The target was a DUF4440 domain-containing protein from Morganellaceae.

Target sequence: MNNQKELIAHQSIMELHQWIEDVFTNDQQKGAVSLEKLLSCFSPEFSMITTRGHIAFFVQVSELFHQNIGYKPSLKIEIDSIKTLVNTGDTVVCQYRETHCMNGINQSRWSVVIIEFKEGNALWRYLHETSIVV

Starting antibody Fv, with heavy (H:) and light (L:) chains each numbered sequentially: VH: QVQLVQSGAEVKKPGASVKVSCKASGYTFTGYYINWMRQAPGQGLEWMGWINYQNGGTTYADKFQGRVTFTLDTSISTAYMELSRLRSDDTAVYYCARADSYDIYQYDALDIWGQGTLVTVSS VL: DVVMTQSPLSLPVTLGQPASISCRSSQSFGSSSGFTYLHWYLQKPGQSPQLLIYLVSNRFSGVPDRFSGSGSGTDFTLKISRVEAEDVGVYYCMQRHKKLRTFGQGTKLEIK

Predicted starting complex, target first:
Amino acid sequence: MNNQKELIAHQSIMELHQWIEDVFTNDQQKGAVSLEKLLSCFSPEFSMITTRGHIAFFVQVSELFHQNIGYKPSLKIEIDSIKTLVNTGDTVVCQYRETHCMNGINQSRWSVVIIEFKEGNALWRYLHETSIVV
Amino acid sequence: QVQLVQSGAEVKKPGASVKVSCKASGYTFTGYYINWMRQAPGQGLEWMGWINYQNGGTTYADKFQGRVTFTLDTSISTAYMELSRLRSDDTAVYYCARADSYDIYQYDALDIWGQGTLVTVSS
Amino acid sequence: DVVMTQSPLSLPVTLGQPASISCRSSQSFGSSSGFTYLHWYLQKPGQSPQLLIYLVSNRFSGVPDRFSGSGSGTDFTLKISRVEAEDVGVYYCMQRHKKLRTFGQGTKLEIK
Repeated sequence: MNNQKELIAHQSIMELHQWIEDVFTNDQQKGAVSLEKLLSCFSPEFSMITTRGHIAFFVQVSELFHQNIGYKPSLKIEIDSIKTLVNTGDTVVCQYRETHCMNGINQSRWSVVIIEFKEGNALWRYLHETSIVV
Repeated sequence: QVQLVQSGAEVKKPGASVKVSCKASGYTFTGYYINWMRQAPGQGLEWMGWINYQNGGTTYADKFQGRVTFTLDTSISTAYMELSRLRSDDTAVYYCARADSYDIYQYDALDIWGQGTLVTVSS
Repeated sequence: DVVMTQSPLSLPVTLGQPASISCRSSQSFGSSSGFTYLHWYLQKPGQSPQLLIYLVSNRFSGVPDRFSGSGSGTDFTLKISRVEAEDVGVYYCMQRHKKLRTFGQGTKLEIK
């Protein structure tokens, strides 16, 4: 049971970042469809600290993605080093490394996500990102 | 120190072309888009377009489409703007400025500007 | 295409008094509180423009806290709580919508 929530959380981390890549690249016009899937992963109470140190809530995150459909056509996002830090009750906390590759330039961050399960659905409640210094 | 240094002032006749250089130092040039602006005497700022540092992809403002070309030489961290078929109303100070592009949370703000290059078009 | 309209175009201010500059976009960004690419620049006499405020309300590094930005949708405001002599110059808003960027026409702030 705890292993199932952990697996779903890890899958959510992988899927969400594939959908982010789809939005920014808009390859084969997938941007809008993937944006719908991407936004469905967030709790209405979602908040995050971006790599720029800014606080963003769900509405700001939604606007960011709507404004950037196809804006970075060469973006590739790679996820590695997923580690479960907490798995108790309906809450899973994971750490992972996220690398953006665009035009031969890599930028990485460590991310911590709090995922809450409601009715079997993994919803992103909080995300904190720390840039790995370039 | 982070800076953009532009080539010197130019005087041109109508119908000629001008090429302004913008050399970056003190930062990783390929992590930023270069934007070009101009400012006619006594007038406001006008955005001309930008160039993607790595693949040379460009976006030009409609007003300049067909007359302006942006290029890069990444080996010397330098961007170029060439404006052709010059007219007297192209007399302006031309600026380059950087906007970060390496992060999906990019500010898209122009945080470092060159010193400007006066281009005078007169007969 | 987006048109950015600033008001006032000329703003004489007494030292130590507040100032307010408006910027209006001809197109909405589509959300009430989204991640909005609207920035403010100051061009001091004889100088290149410099960034003051990015993403509506965030002060750029080294900008004094007497500067603040606000707004949403089509209406944006730059405020200076107490104008100092070094604040003289022309203020521009600039908006990105998709791949295109547009400056407002500028507001000249002067000490009267």

All structures and binding effects described here were predicted by computation, and none was measured in an experiment.

## Step 1: H:Y105E

The change H:Y105E, in CDR-H3, was predicted to be harmful. The tyrosine had rested against the target's M48, T50, L64 and E129, and hydrogen-bonded to E129. The variant could not be placed reliably, but glutamate plausibly both removed nonpolar surface and brought a negative charge toward E129. The starting design remained the incumbent, the best design so far.

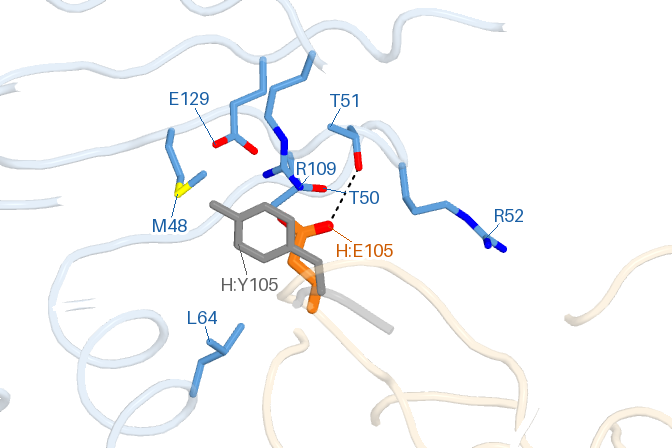
H:Y105E, with the old side chain in gray, the new in orange, and target residues including M48, T50, L64 and E129 in blue. The close-ups each come from a single predicted structure, whose polar contacts are dashed; a bond that most other predictions lack is treated as absent in the text.

## Step 2: H:Y105H

At the same position, H:Y105H was predicted to be very harmful. No dependable binding arrangement emerged. Histidine keeps a ring but is smaller and more polar than tyrosine, so it probably could not both cover the target's L64 and reach E129. The tyrosine stayed.

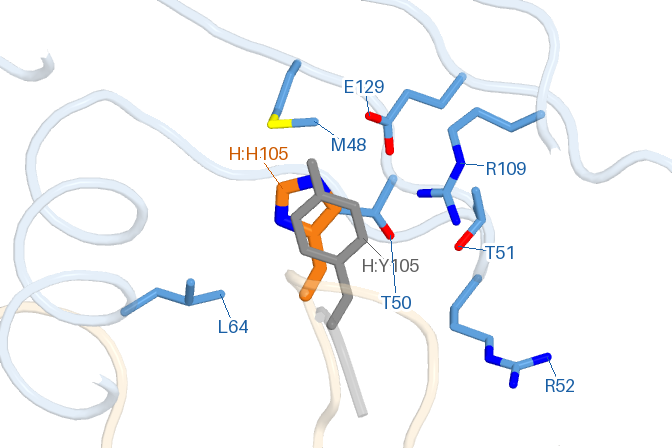
H:Y105H beside the target's M48, T50, L64 and E129.

## Step 3: H:S101W and H:D103E

Together, the CDR-H3 changes H:S101W and H:D103E were predicted to be harmful, and were dropped. H:S101 had made a backbone hydrogen bond with the target's K72, while H:D103 had bonded to the target's T51 and made a backbone bond with Q107. The variant's position on the target was uncertain. Larger side chains may have crowded the loop, though neither change could be blamed individually.

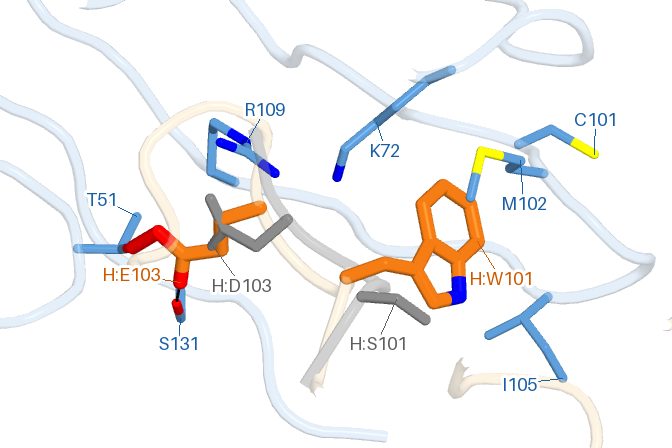
H:S101W and H:D103E, with target residues including T51, K72, M102 and R109.

## Step 4: H:S101G

On its own, H:S101G was predicted to be very harmful. The serine's bond to the target's K72 was a backbone one, yet with glycine the complex could not be modelled with confidence. Glycine makes a chain more flexible, so serine may have helped hold CDR-H3 in shape. The incumbent stood.

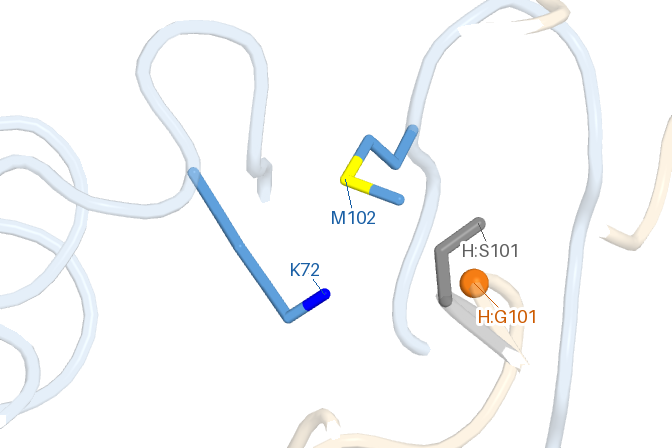
H:S101G laid onto the earlier design's pose, near the target's K72 and M102.

## Step 5: H:Y107K

Further along CDR-H3, H:Y107K was predicted to be helpful, and the variant became the incumbent. The tyrosine had lain against the target's R52 and H54, whereas lysine put a positive charge near the positive R52. Elsewhere, H:N52 gained contact with the target's P73, but H:D100 lost its salt bridge to R52, H:D103 its bond to T51, and H:Y105 its contact with M48. These mostly unfavorable shifts did not explain the improvement.

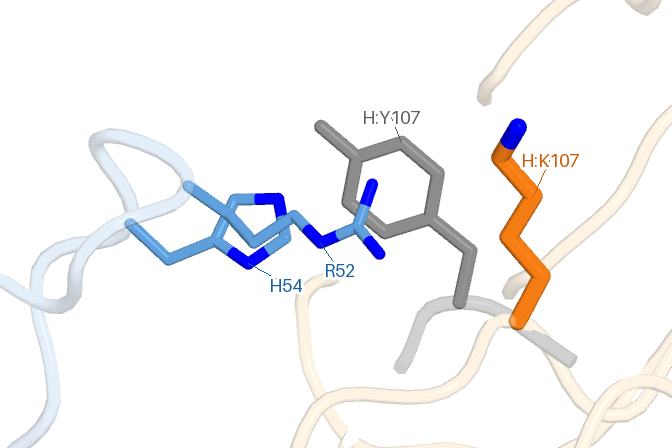
H:Y107K next to the target's R52 and H54.

## Step 6: H:I104M

The CDR-H3 change H:I104M was predicted to be very harmful. Isoleucine had nestled against the target's F24 and H100, and the methionine variant had no trustworthy placement. Both side chains are hydrophobic, which suggested that this site depended on shape, suiting a compact, branched group better than a long, flexible one. Isoleucine was retained.

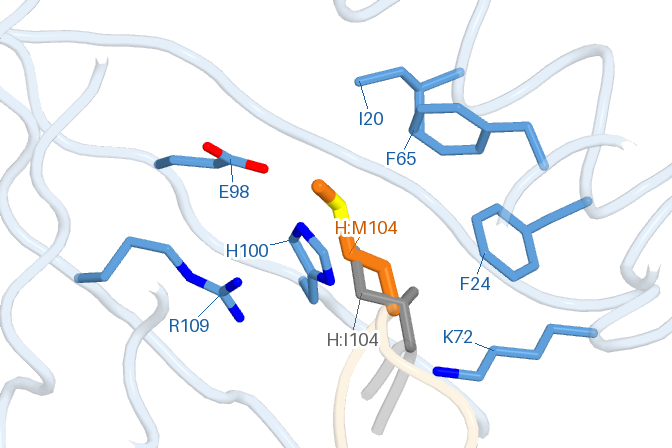
H:I104M among target residues including I20, F24, F65 and H100.

## Step 7: H:Y102R, L:F29K and L:G34L

Combining H:Y102R in CDR-H3 with L:F29K and L:G34L in CDR-L1 was predicted to be helpful. H:Y102 had only grazed the target's R52, K72 and M102 in the incumbent, while arginine made a backbone hydrogen bond with Q107. L:K29 brushed the target's Q67, as the phenylalanine had. L:L34 settled against the target's H54 and A56, where glycine had hardly reached H54.

Meanwhile, L:F35 lost contact with the target's A56, and L:R96 and L:R101 lost hydrogen bonds to Y71. The added packing and backbone bond may have outweighed these losses, but no change was tested alone. All three entered the incumbent.

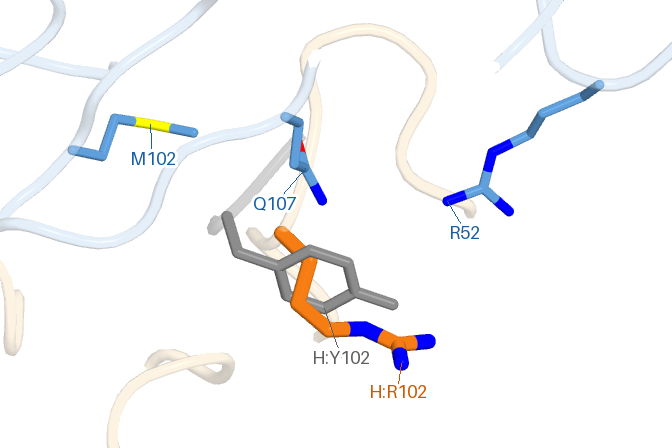
H:Y102R with the target's R52, M102 and Q107.

## Step 8: H:N52Y, H:Y105M and L:S33T

The set H:N52Y, H:Y105M and L:S33T was predicted to be very harmful, and was discarded. In CDR-H2, H:N52Y traded contact with the target's P73 for M102 and N103. H:M105 still met the target's T50, but lacked the tyrosine's contacts with R52, L64 and E129, hydrogen bonds included. Neither L:S33 nor L:T33 engaged the target consistently. Given steps 1 and 2, losing H:Y105 was a likely cause, although this step did not isolate it.

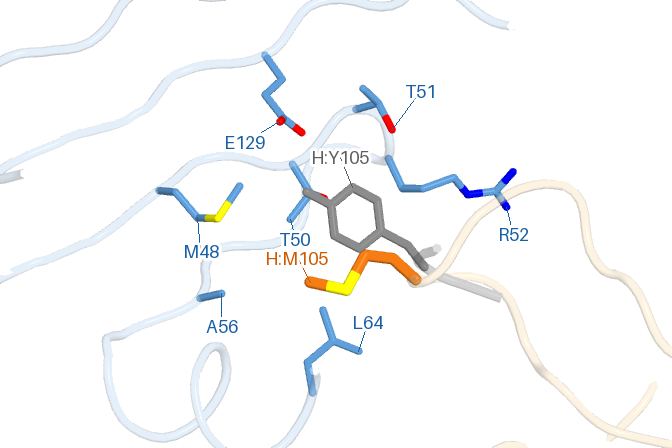
H:Y105M, with target residues including T50, R52, L64 and E129.

## Step 9: H:Y33Q and H:Y105H

Pairing H:Y33Q in CDR-H1 with H:Y105H was predicted to be very harmful. Glutamine hydrogen-bonded to the target's Y71 but lost the packing that the ring of H:Y33 had supplied there. H:H105 kept only a backbone bond with the target's R52, giving up T50, L64 and E129. Nearby, H:S101 and H:R102 lost their backbone bonds. New polar contacts, including a salt bridge from H:D103 to the target's R109, apparently did not compensate, and neither change was kept.

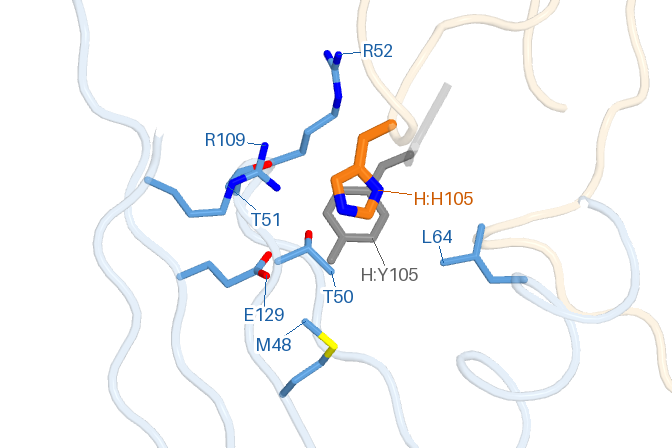
H:Y105H near the target's T50, R52, L64 and E129.

## Step 10: H:D108E

Lengthening an acidic CDR-H3 side chain through H:D108E was predicted to be harmful. Aspartate had lightly touched the target's Y71, and glutamate made no lasting contact. H:Y33 and H:W50 also lost their packing against Y71, as did H:N52 against the target's P73. Since the charge was unchanged, the extra length may have unsettled these neighbors. The aspartate stayed.

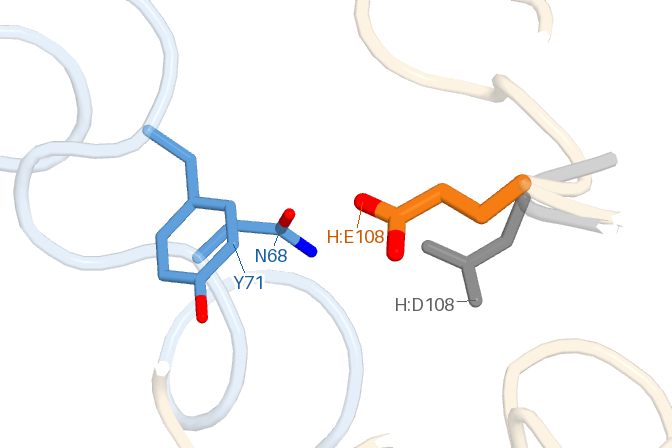
H:D108E beside the target's N68 and Y71.

## Step 11: H:T30A and H:K107N

Together, H:T30A in CDR-H1 and H:K107N in CDR-H3 were predicted to be helpful, giving a new incumbent. Threonine had skimmed the target's I105, whereas alanine made a backbone hydrogen bond with N103. Lysine had been in marginal contact with the target's R52, and asparagine had no steady partner. H:N52 also gained a bond to the target's N103, H:W50 met P73 and H:D108 met Y71.

A smaller H:A30 may have let the target's loop approach, and a neutral H:N107 may have eased repulsion from R52. Their contributions could not be separated.

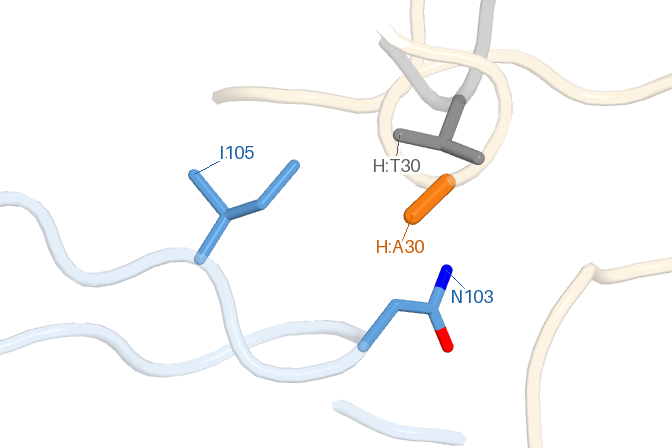
H:T30A with the target's N103 and I105.

## Step 12: H:Y33H and H:Q106D

The pair H:Y33H and H:Q106D was predicted to be very harmful. In CDR-H3, H:D106 formed a salt bridge with the target's K72, where glutamine had merely brushed R52. Histidine, however, lost the hold of H:Y33 on the target's Y71. The bonds from H:A30 and H:N52 to the target's N103 also disappeared, along with the contact between H:W50 and P73. The salt bridge seemingly could not offset this wider loosening, and the incumbent stood.

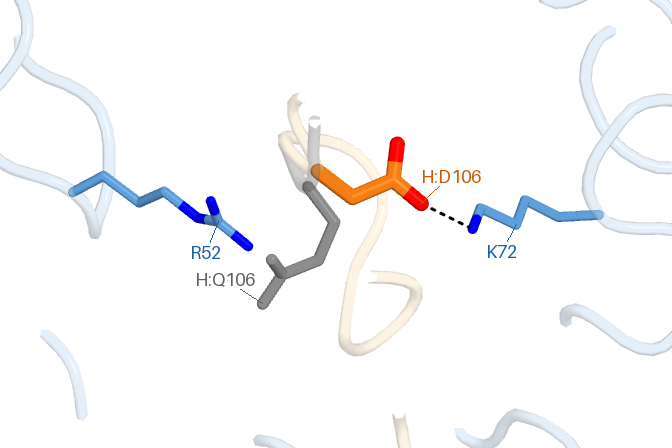
H:Q106D near the target's R52 and K72.

## Step 13: H:D103K and H:D108I

Replacing two CDR-H3 aspartates, through H:D103K and H:D108I, was predicted to be very harmful. In the incumbent, H:D103 formed a salt bridge with the target's R52 and a backbone bond with K72, while H:D108 leaned on Y71. The variant gave no reliable complex. Lysine could have turned attraction to R52 into repulsion, but the isoleucine may also have contributed. Both aspartates were retained.

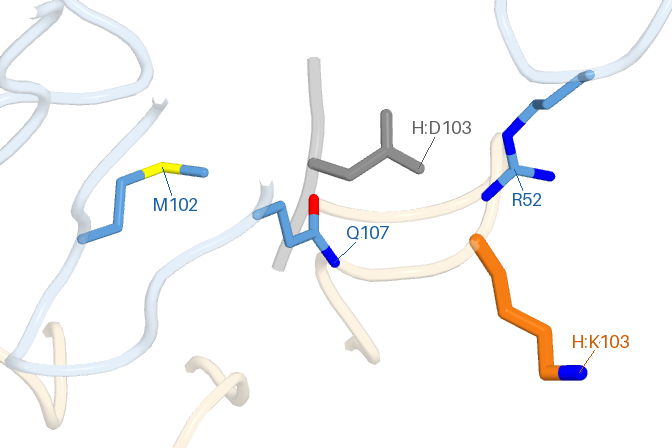
H:D103K laid onto the earlier design's pose, with the target's R52, M102 and Q107.

## Step 14: L:F35L

In CDR-L1, L:F35L was predicted to be very harmful, and was not kept. Phenylalanine had spanned the target's helical residues Q60 and L64, but leucine reached only Q60. In the heavy chain, H:W50 lost the target's P73, and H:N52 and H:Q54 lost bonds to N103. The broad ring may therefore have helped seat the whole Fv.

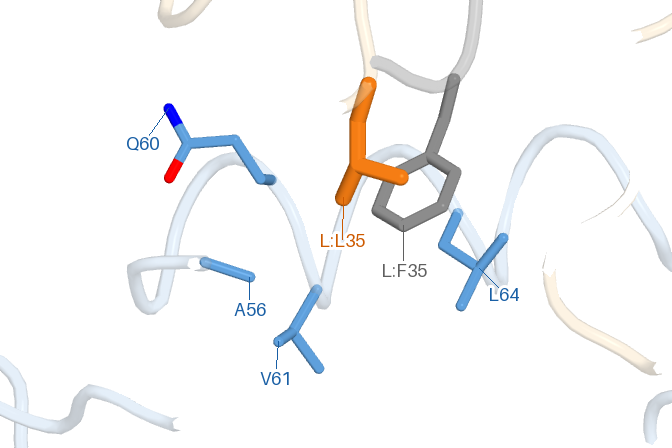
L:F35L with the target's A56, Q60, V61 and L64.

## Step 15: L:L34N, L:F35H and L:K98I

Applied together, L:L34N, L:F35H and L:K98I were predicted to be very harmful. Asparagine lost the leucine's contacts with the target's H54 and Q60, and histidine only grazed E63 instead of covering Q60 and L64. In CDR-L3, L:K98 had shared a backbone bond with the target's Q67 and touched I69; isoleucine lay against Q67 and made backbone bonds with it and Y71. The heavy-chain losses of step 14 recurred. Reduced nonpolar surface in CDR-L1 was a plausible cause, though not an isolated one, and the incumbent was unchanged.

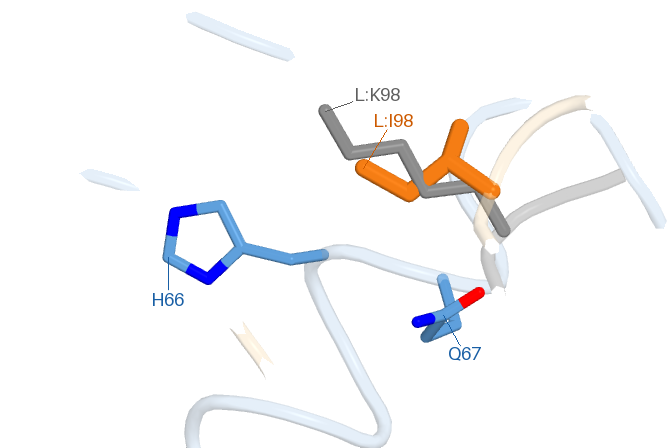
L:K98I, with the old binder laid onto the new pose, beside the target's H66 and Q67.

## What the predictions favored

The best design overall came from step 11. It differed from the start by H:T30A, H:Y102R, H:Y107N, L:F29K and L:G34L, was predicted to bind far better, and had a confidently modelled interface.

Final sequence: VH: QVQLVQSGAEVKKPGASVKVSCKASGYTFAGYYINWMRQAPGQGLEWMGWINYQNGGTTYADKFQGRVTFTLDTSISTAYMELSRLRSDDTAVYYCARADSRDIYQNDALDIWGQGTLVTVSS VL: DVVMTQSPLSLPVTLGQPASISCRSSQSKGSSSLFTYLHWYLQKPGQSPQLLIYLVSNRFSGVPDRFSGSGSGTDFTLKISRVEAEDVGVYYCMQRHKKLRTFGQGTKLEIK

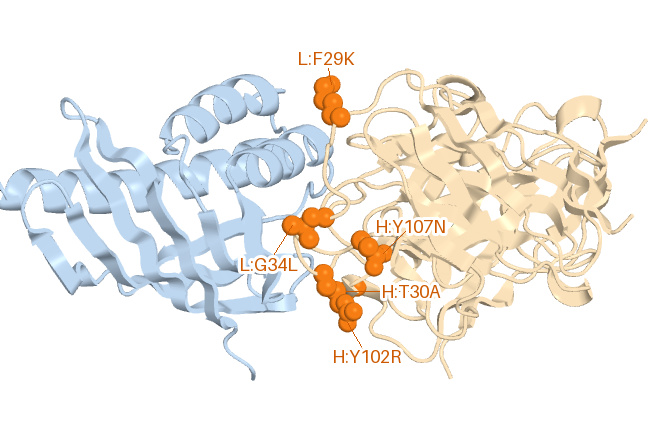
The final complex, with the target in pale blue, the binder in pale orange and side chains that differ from the start as orange spheres.

The predictions favored an interface anchored by CDR-H3. Tyrosine at H:105 covered the target's T50, R52 and L64 and bonded to E129, while branched isoleucine at H:104 fitted F24 and H100. Serine was preferred to glycine at H:101, and aspartate to glutamate at H:108. Aspartate at H:103 complemented the target's R52, although it was never changed alone.

Around this core, the predictions favored phenylalanine at L:35 against the target's Q60 and L64. Combined changes gave more tentative support to tyrosine at H:33 against Y71, leucine at L:34 against H54, and alanine at H:30 and arginine at H:102, whose backbone bonds reached N103 and Q107. H:107 did not need an aromatic ring.

The changes to avoid were smaller replacements for the rings of H:Y105, L:F35 and probably H:Y33, a likely repulsive positive charge at H:103, and those that loosened the heavy chain's hold on the target's Y71, P73 and N103. Even conservative swaps at H:104, H:108 and L:35 were predicted to weaken binding, suggesting that this target needed matching shape as well as matching chemistry.